# Tuning a nanobody against tetratricopeptide repeat protein 28

The surface this nanobody covers is largely helical, with hydrophobic patches set among serines and charged side chains. It belongs to tetratricopeptide repeat protein 28 from Osteoglossocephalai. Every structure and binding outcome here is computed, and none has been measured.

Target sequence: MKLDKSPFVVVSVIGQELLTASHQGASVVVLEAALKIGTCSLKLRGSVFSALSSAYWSLGNTEKSISYMQQDLEVAKTLGEQELDTCE

Starting nanobody: QVQLQESGGGLVQAGGSLRLSCTTSGLTPLINVVSWFRQAPGEEREFVGAIRWIGGSTDYADSVKGRFTISRDNAKNTFYLQMNSLKTEDTAVYYCAASLSFSLSRRGSPDYWGQGTQVTVSS

In silico complex, binder last:
Amino acid sequence: MKLDKSPFVVVSVIGQELLTASHQGASVVVLEAALKIGTCSLKLRGSVFSALSSAYWSLGNTEKSISYMQQDLEVAKTLGEQELDTCE
Amino acid sequence: QVQLQESGGGLVQAGGSLRLSCTTSGLTPLINVVSWFRQAPGEEREFVGAIRWIGGSTDYADSVKGRFTISRDNAKNTFYLQMNSLKTEDTAVYYCAASLSFSLSRRGSPDYWGQGTQVTVSS
Repeated sequence: MKLDKSPFVVVSVIGQELLTASHQGASVVVLEAALKIGTCSLKLRGSVFSALSSAYWSLGNTEKSISYMQQDLEVAKTLGEQELDTCE
Repeated sequence: QVQLQESGGGLVQAGGSLRLSCTTSGLTPLINVVSWFRQAPGEEREFVGAIRWIGGSTDYADSVKGRFTISRDNAKNTFYLQMNSLKTEDTAVYYCAASLSFSLSRRGSPDYWGQGTQVTVSS
């Protein structure tokens, strides 16, 4: 998969780097902003859902962590049915 | 883009140990899981285990649980598969893989694959 410099990708990378640096509160704000920007790529959306699930788990918000994990699972199920992650 | 390179494969006697390495490069902040798969001749690739990018929690196939351990060296973006108590049925080409999401790694559809390294366990 080729990553472009779309606003979604730029904001997502920033959010995930914040998470790696243990800035979980800032990370969820930035990653949720990426979701509002949106992307046609199911794989990229799944990446953000996975990161948000991890971030909220670290913050002690198990309800939101589980919710994002479920959305990650739904993306994977959809990709299995489509065979390809196509942006149209 | 993420690139993966395995190393450390070889010939080992049953009961022995071997450590595989997977060096990653590219856009690693979007990767959430690194996993190991293996494929014996004439068989489909099978999941061996995975480690989450954040938090480092691991999951293993039942056939290797207790014998194999996955770990990470954050400083070098390197992941390891420590294989102990090796059996002849562990003989396979071992692949390192990276996935954008947790659920994609569990479906056997990782987004990036290494070239593989041969492990041969003799009796």

Numbering runs sequentially along each chain, without an antibody scheme. At the start, the binder's CDR1 loop lies against target V13 and S47, CDR2 against L19 and T20, and CDR3 across K43, D72 and A76. Each variant is made from, and compared with, the best design so far.

## 1. Positions 54, 100 and 109

The changes are I to S at position 54, L to F at position 100 and S to L at position 109. Binder I54 touches target L19, T20 and S54, binder L100 touches target M1 and K43, and binder S109 has no steady partner. Do they help or harm predicted binding?

Result: They help, and all three carry forward.

The new serine hydrogen-bonds to target T20 and stays against L19. The phenylalanine adds target L44 and S47, while the leucine grazes A76 and G80. The ring may fill its space better, but no change can claim the credit alone.

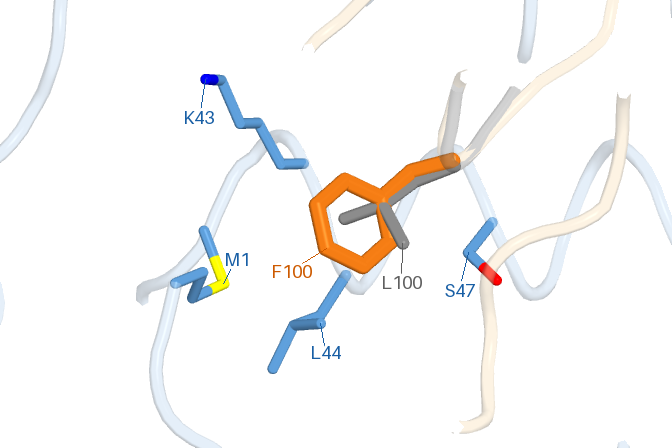
L to F at position 100 beside target M1, K43, L44 and S47, with the old side chain gray, the new one orange and target residues blue. The close-ups each come from a single predicted structure, whose polar contacts are dashed; the text counts only contacts that most of the models share.

## 2. Positions 28, 30 and 52

This variant has T to V at position 28, L to T at position 30 and R to H at position 52. Binder T28 brushes target L3, and binder R52 hydrogen-bonds to S50. Binder L30 rests on target S12, V13 and Q16, its backbone bonded to S47. Is the set expected to enhance or reduce affinity?

Result: Expected to reduce it greatly.

The threonine keeps the backbone bond but trades leucine's packing for target L44. The histidine loses the S50 bond, and the valine finds no steady partner. New hydrogen bonds elsewhere apparently cannot compensate.

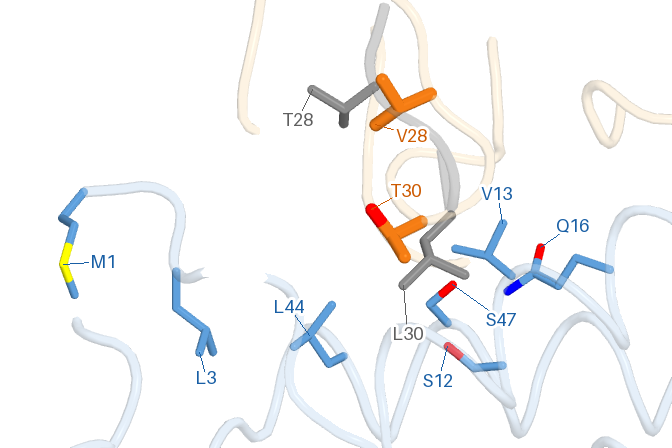
L to T at position 30 and T to V at position 28, near target L3, V13 and L44.

## 3. Position 101

The change is S to D at position 101, where the serine hydrogen-bonds to target D72. Does it strengthen the modelled hold?

Result: No, predicted binding gets much weaker.

No reliable pose emerges. Aspartate likely replaces a hydrogen-bond donor with a negative charge that target D72 repels.

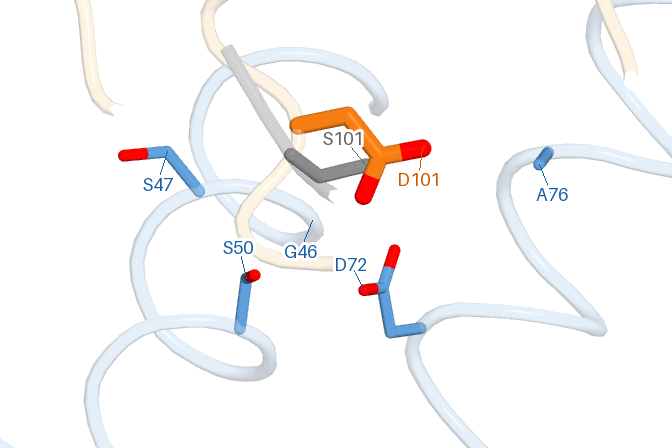
S to D at position 101, overlaid on the earlier pose near target G46 and D72.

## 4. Position 30

Next is L to G at position 30, whose side chain sits against target S12, V13 and Q16. Is binding predicted to improve, suffer or hold?

Result: It likely suffers badly.

The complex cannot be modelled with confidence. Glycine probably leaves the patch uncovered and loosens the loop.

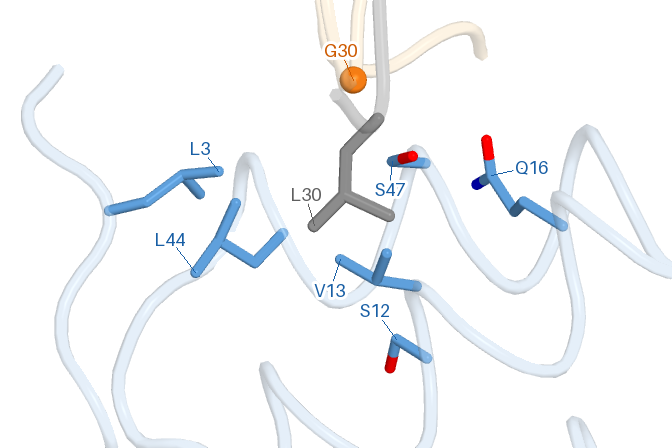
L to G at position 30, overlaid on the earlier pose near target S12, V13 and Q16.

## 5. Position 101

Here it is S to G at position 101, the partner of target D72. What does this do to predicted affinity?

Result: It lowers it.

Glycine only skims target S50 and D72, and binder S103 loses its bond to the backbone of target L73. With no charge introduced, the missing hydroxyl is a likely cause.

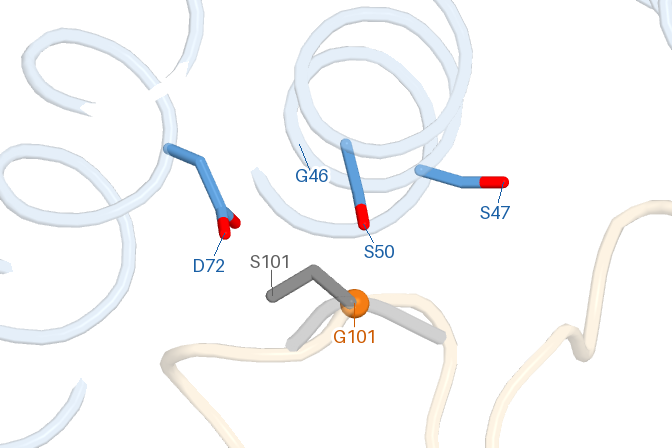
S to G at position 101, near target S50 and D72.

## 6. Positions 29, 30 and 112

The changes are P to A at position 29, L to Y at position 30 and Y to M at position 112. The proline touches target L3 and V13, the leucine covers S12, V13 and Q16, and the original tyrosine brushes M1. Do they help or harm predicted binding?

Result: They harm it severely.

No dependable pose remains to inspect. Losing proline's stiffness while adding a bulky neighbour may unsettle CDR1.

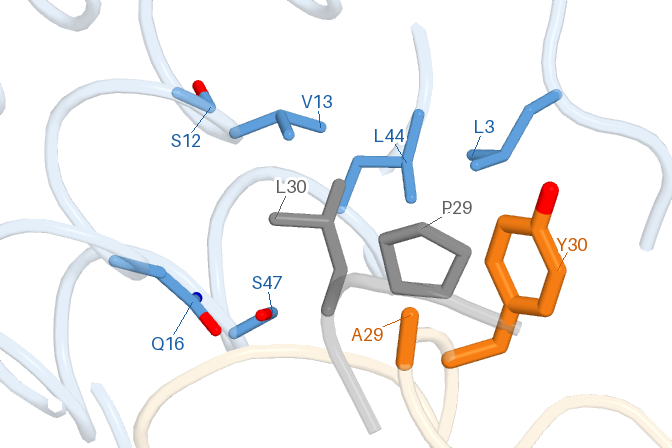
L to Y at position 30 and P to A at position 29, overlaid on the earlier pose near target L3, V13 and Q16.

## 7. Position 105

This is S to A at position 105, a CDR3 residue with no steady target contact. Is it expected to enhance or reduce affinity?

Result: Expected to enhance it, so A105 is kept.

Alanine makes no steady contact either, so the interface does not explain the gain. An effect on loop shape is possible.

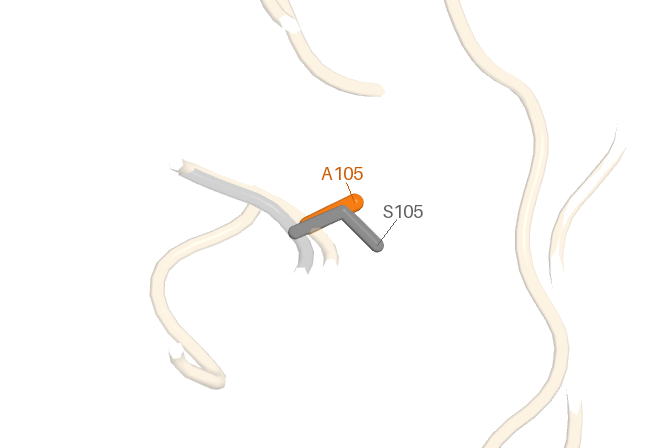
S to A at position 105, with no target residue close enough to draw.

## 8. Positions 30, 54 and 103

The variant combines L to V at position 30, S to F at position 54 and S to G at position 103. Binder L30 covers target S12, V13 and Q16, and binder S54 touches L19 and bonds to T20. Binder S103 both packs against and hydrogen-bonds to target D72 and L73. Do these changes strengthen the modelled hold?

Result: No, predicted binding stays roughly where it was, and they are not kept.

Valine shifts to target L44, phenylalanine keeps only L19, and glycine retains just a backbone bond to D72. Binder F102 gains its own backbone bond to target D72, which may offset the losses.

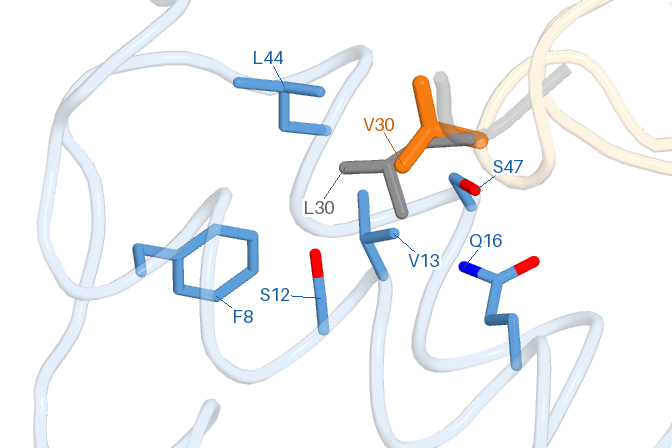
L to V at position 30, near target V13, L44 and S47.

## 9. Position 54

The change is S to M at position 54, where the serine meets target L19 and T20. Is binding predicted to improve, suffer or hold?

Result: It likely suffers.

Methionine leaves both partners for target Q16, and binder L30 loses touch with target S12. The long side chain seems a poorer fit here.

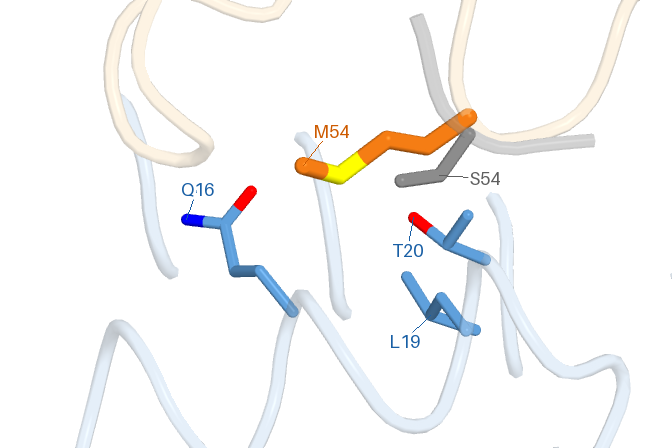
S to M at position 54, near target Q16, L19 and T20.

## 10. Positions 32 and 103

This pairs N to G at position 32 with S to T at position 103. The asparagine hydrogen-bonds to the side chain and backbone of target S47, and the serine engages D72 and L73. What happens to predicted affinity?

Result: It drops sharply.

Glycine has no steady contact. Threonine adds packing on target A76 and still bonds to D72, but loses the bonds involving either backbone. Both changes may contribute.

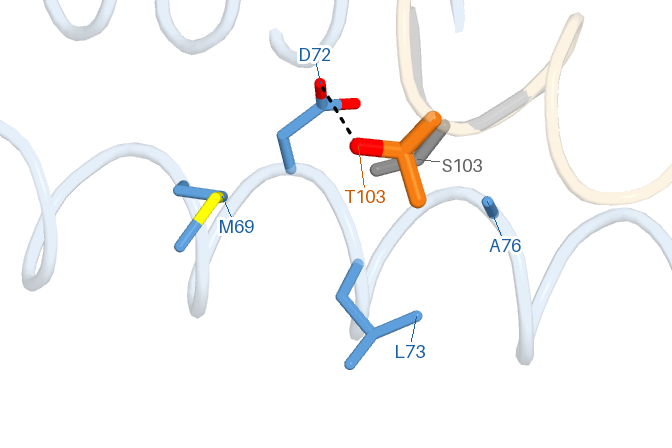
S to T at position 103, near target D72, L73 and A76.

## 11. Position 32

Now comes N to S at position 32, where the asparagine bonds to target S47. Does it help or harm predicted binding?

Result: It harms it.

Serine merely grazes target S47 and S50. It is probably too short to make the amide's hydrogen bonds.

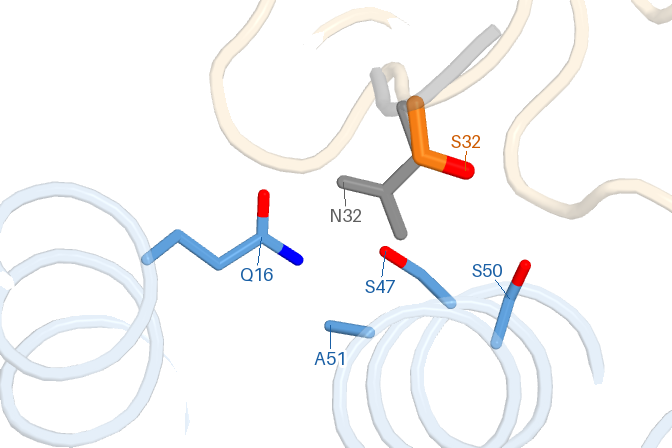
N to S at position 32, near target S47 and S50.

## 12. Positions 54 and 104

The changes are S to Q at position 54 and L to V at position 104. The serine touches target L19 and bonds to T20, while the leucine lies on A76 and L79. Are they expected to enhance or reduce affinity?

Result: Expected to reduce it greatly.

Glutamine touches target L19 and T20 without the hydrogen bond, and the shorter valine no longer reaches L79. Either loss could matter.

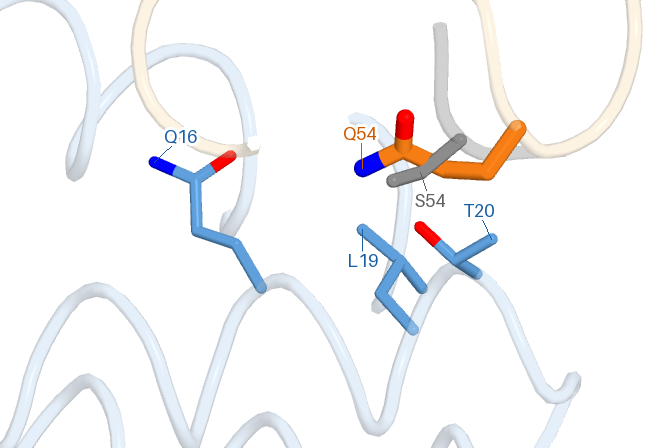
S to Q at position 54, near target L19 and T20.

## 13. Positions 29, 30 and 54

This variant has P to Y at position 29, L to F at position 30 and S to T at position 54. The proline touches target V13, the leucine S12, V13 and Q16, and the serine L19 and T20. Does the set strengthen the modelled hold?

Result: No, predicted binding gets weaker.

Tyrosine stays on target V13, and phenylalanine extends to V9, L44 and S47. However, threonine lacks the bond to target T20, and binder R52 loses its bond to S50. The extra bulk may disturb neighbouring contacts.

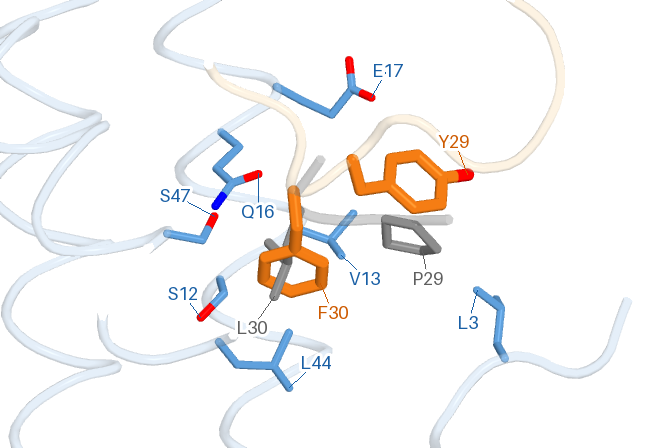
L to F at position 30 and P to Y at position 29, near target V13, L44 and S47.

## 14. Positions 52 and 103

The changes are R to L at position 52 and S to Y at position 103. The arginine hydrogen-bonds to target S50 and touches target S54, while the binder's serine bonds to D72 and L73. Is binding predicted to improve, suffer or hold?

Result: It likely improves, and both changes carry forward.

The new leucine rests on target S50. Tyrosine spreads over target M69, D72 and L73, keeping the backbone bond to D72. Elsewhere, binder L30 gains target F8 and L44, and binder S57 bonds to target S54, while binder N32 lets go of S47. Better hydrophobic coverage may outweigh the lost hydrogen bonds, though neither change is tested alone.

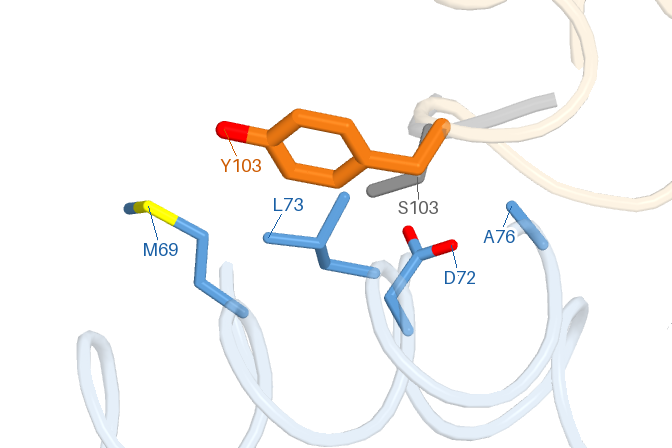
S to Y at position 103, near target M69, D72 and L73.

## 15. Position 101

Here it is S to R at position 101, where the serine sits against target G46 and bonds to D72. What does this do to predicted affinity?

Result: It lowers it steeply.

No trustworthy pose appears. Arginine's charge complements target D72, but the space beside G46 is probably too tight.

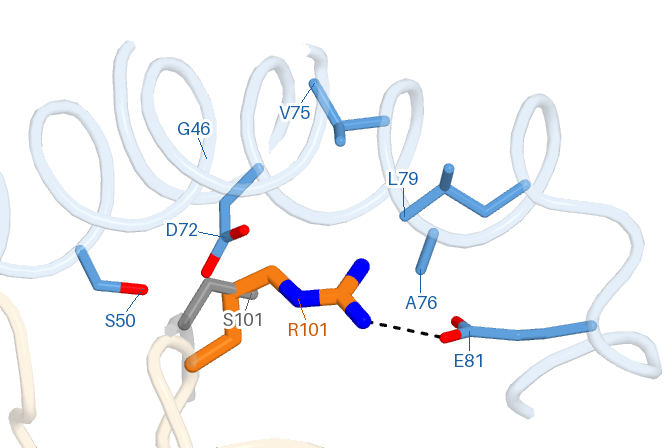
S to R at position 101, overlaid on the earlier pose near target G46, D72 and A76.

## 16. Position 101

S to D at position 101 returns, now in a binder carrying L52, Y103 and A105. The serine contacts target G46 and D72. Does the change help or harm predicted binding?

Result: It harms it severely.

Again the pose is unresolved, consistent with repulsion from target D72 in both settings.

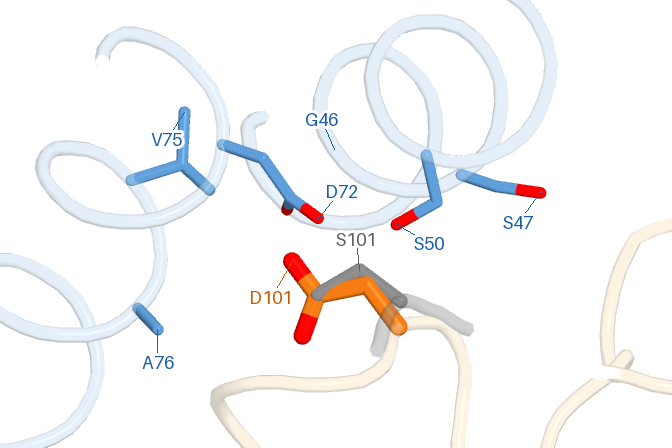
S to D at position 101, overlaid on the earlier pose near target G46, S50 and D72.

## The final design

Variant 14 is the best overall, with a confidently modelled interface and far better predicted binding than the start. Its new residues are L52, S54, F100, Y103, A105 and L109.

Final nanobody: QVQLQESGGGLVQAGGSLRLSCTTSGLTPLINVVSWFRQAPGEEREFVGAILWSGGSTDYADSVKGRFTISRDNAKNTFYLQMNSLKTEDTAVYYCAASFSFYLARRGLPDYWGQGTQVTVSS

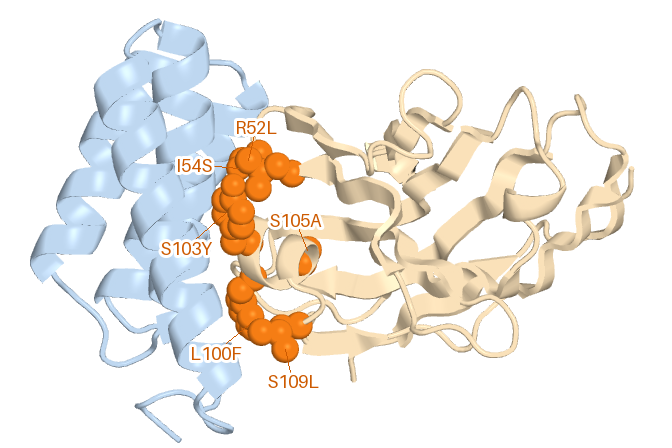
The final complex, with the target pale blue, the binder pale orange and the changed side chains as orange spheres.

## What this target wants

The predictions favor a small hydrogen-bond donor at binder position 101, facing target D72. Serine beats glycine, aspartate and arginine, so avoid both negative charge and bulk there.

They also favor hydrophobic cover around that spot. Binder L30 covers target F8, V9, V13 and L44, and glycine in its place fares badly. Binder F100 lies on target K43 and L44, and Y103 on M69 and L73, though both aromatics arrive alongside other changes. Binder L104 reaches target L79, and L52 rests on S50.

Polar contacts complete the modelled interface. The backbones of binder L30 and F100 bond to target S47, that of binder F102 bonds to S50 and D72, and binder D111 forms a salt bridge with K43.

On the binder, serine is favored over methionine at position 54 and asparagine over serine at position 32, although their earlier hydrogen bonds are absent from the final model. Alanine is favored at position 105, even without a steady target contact.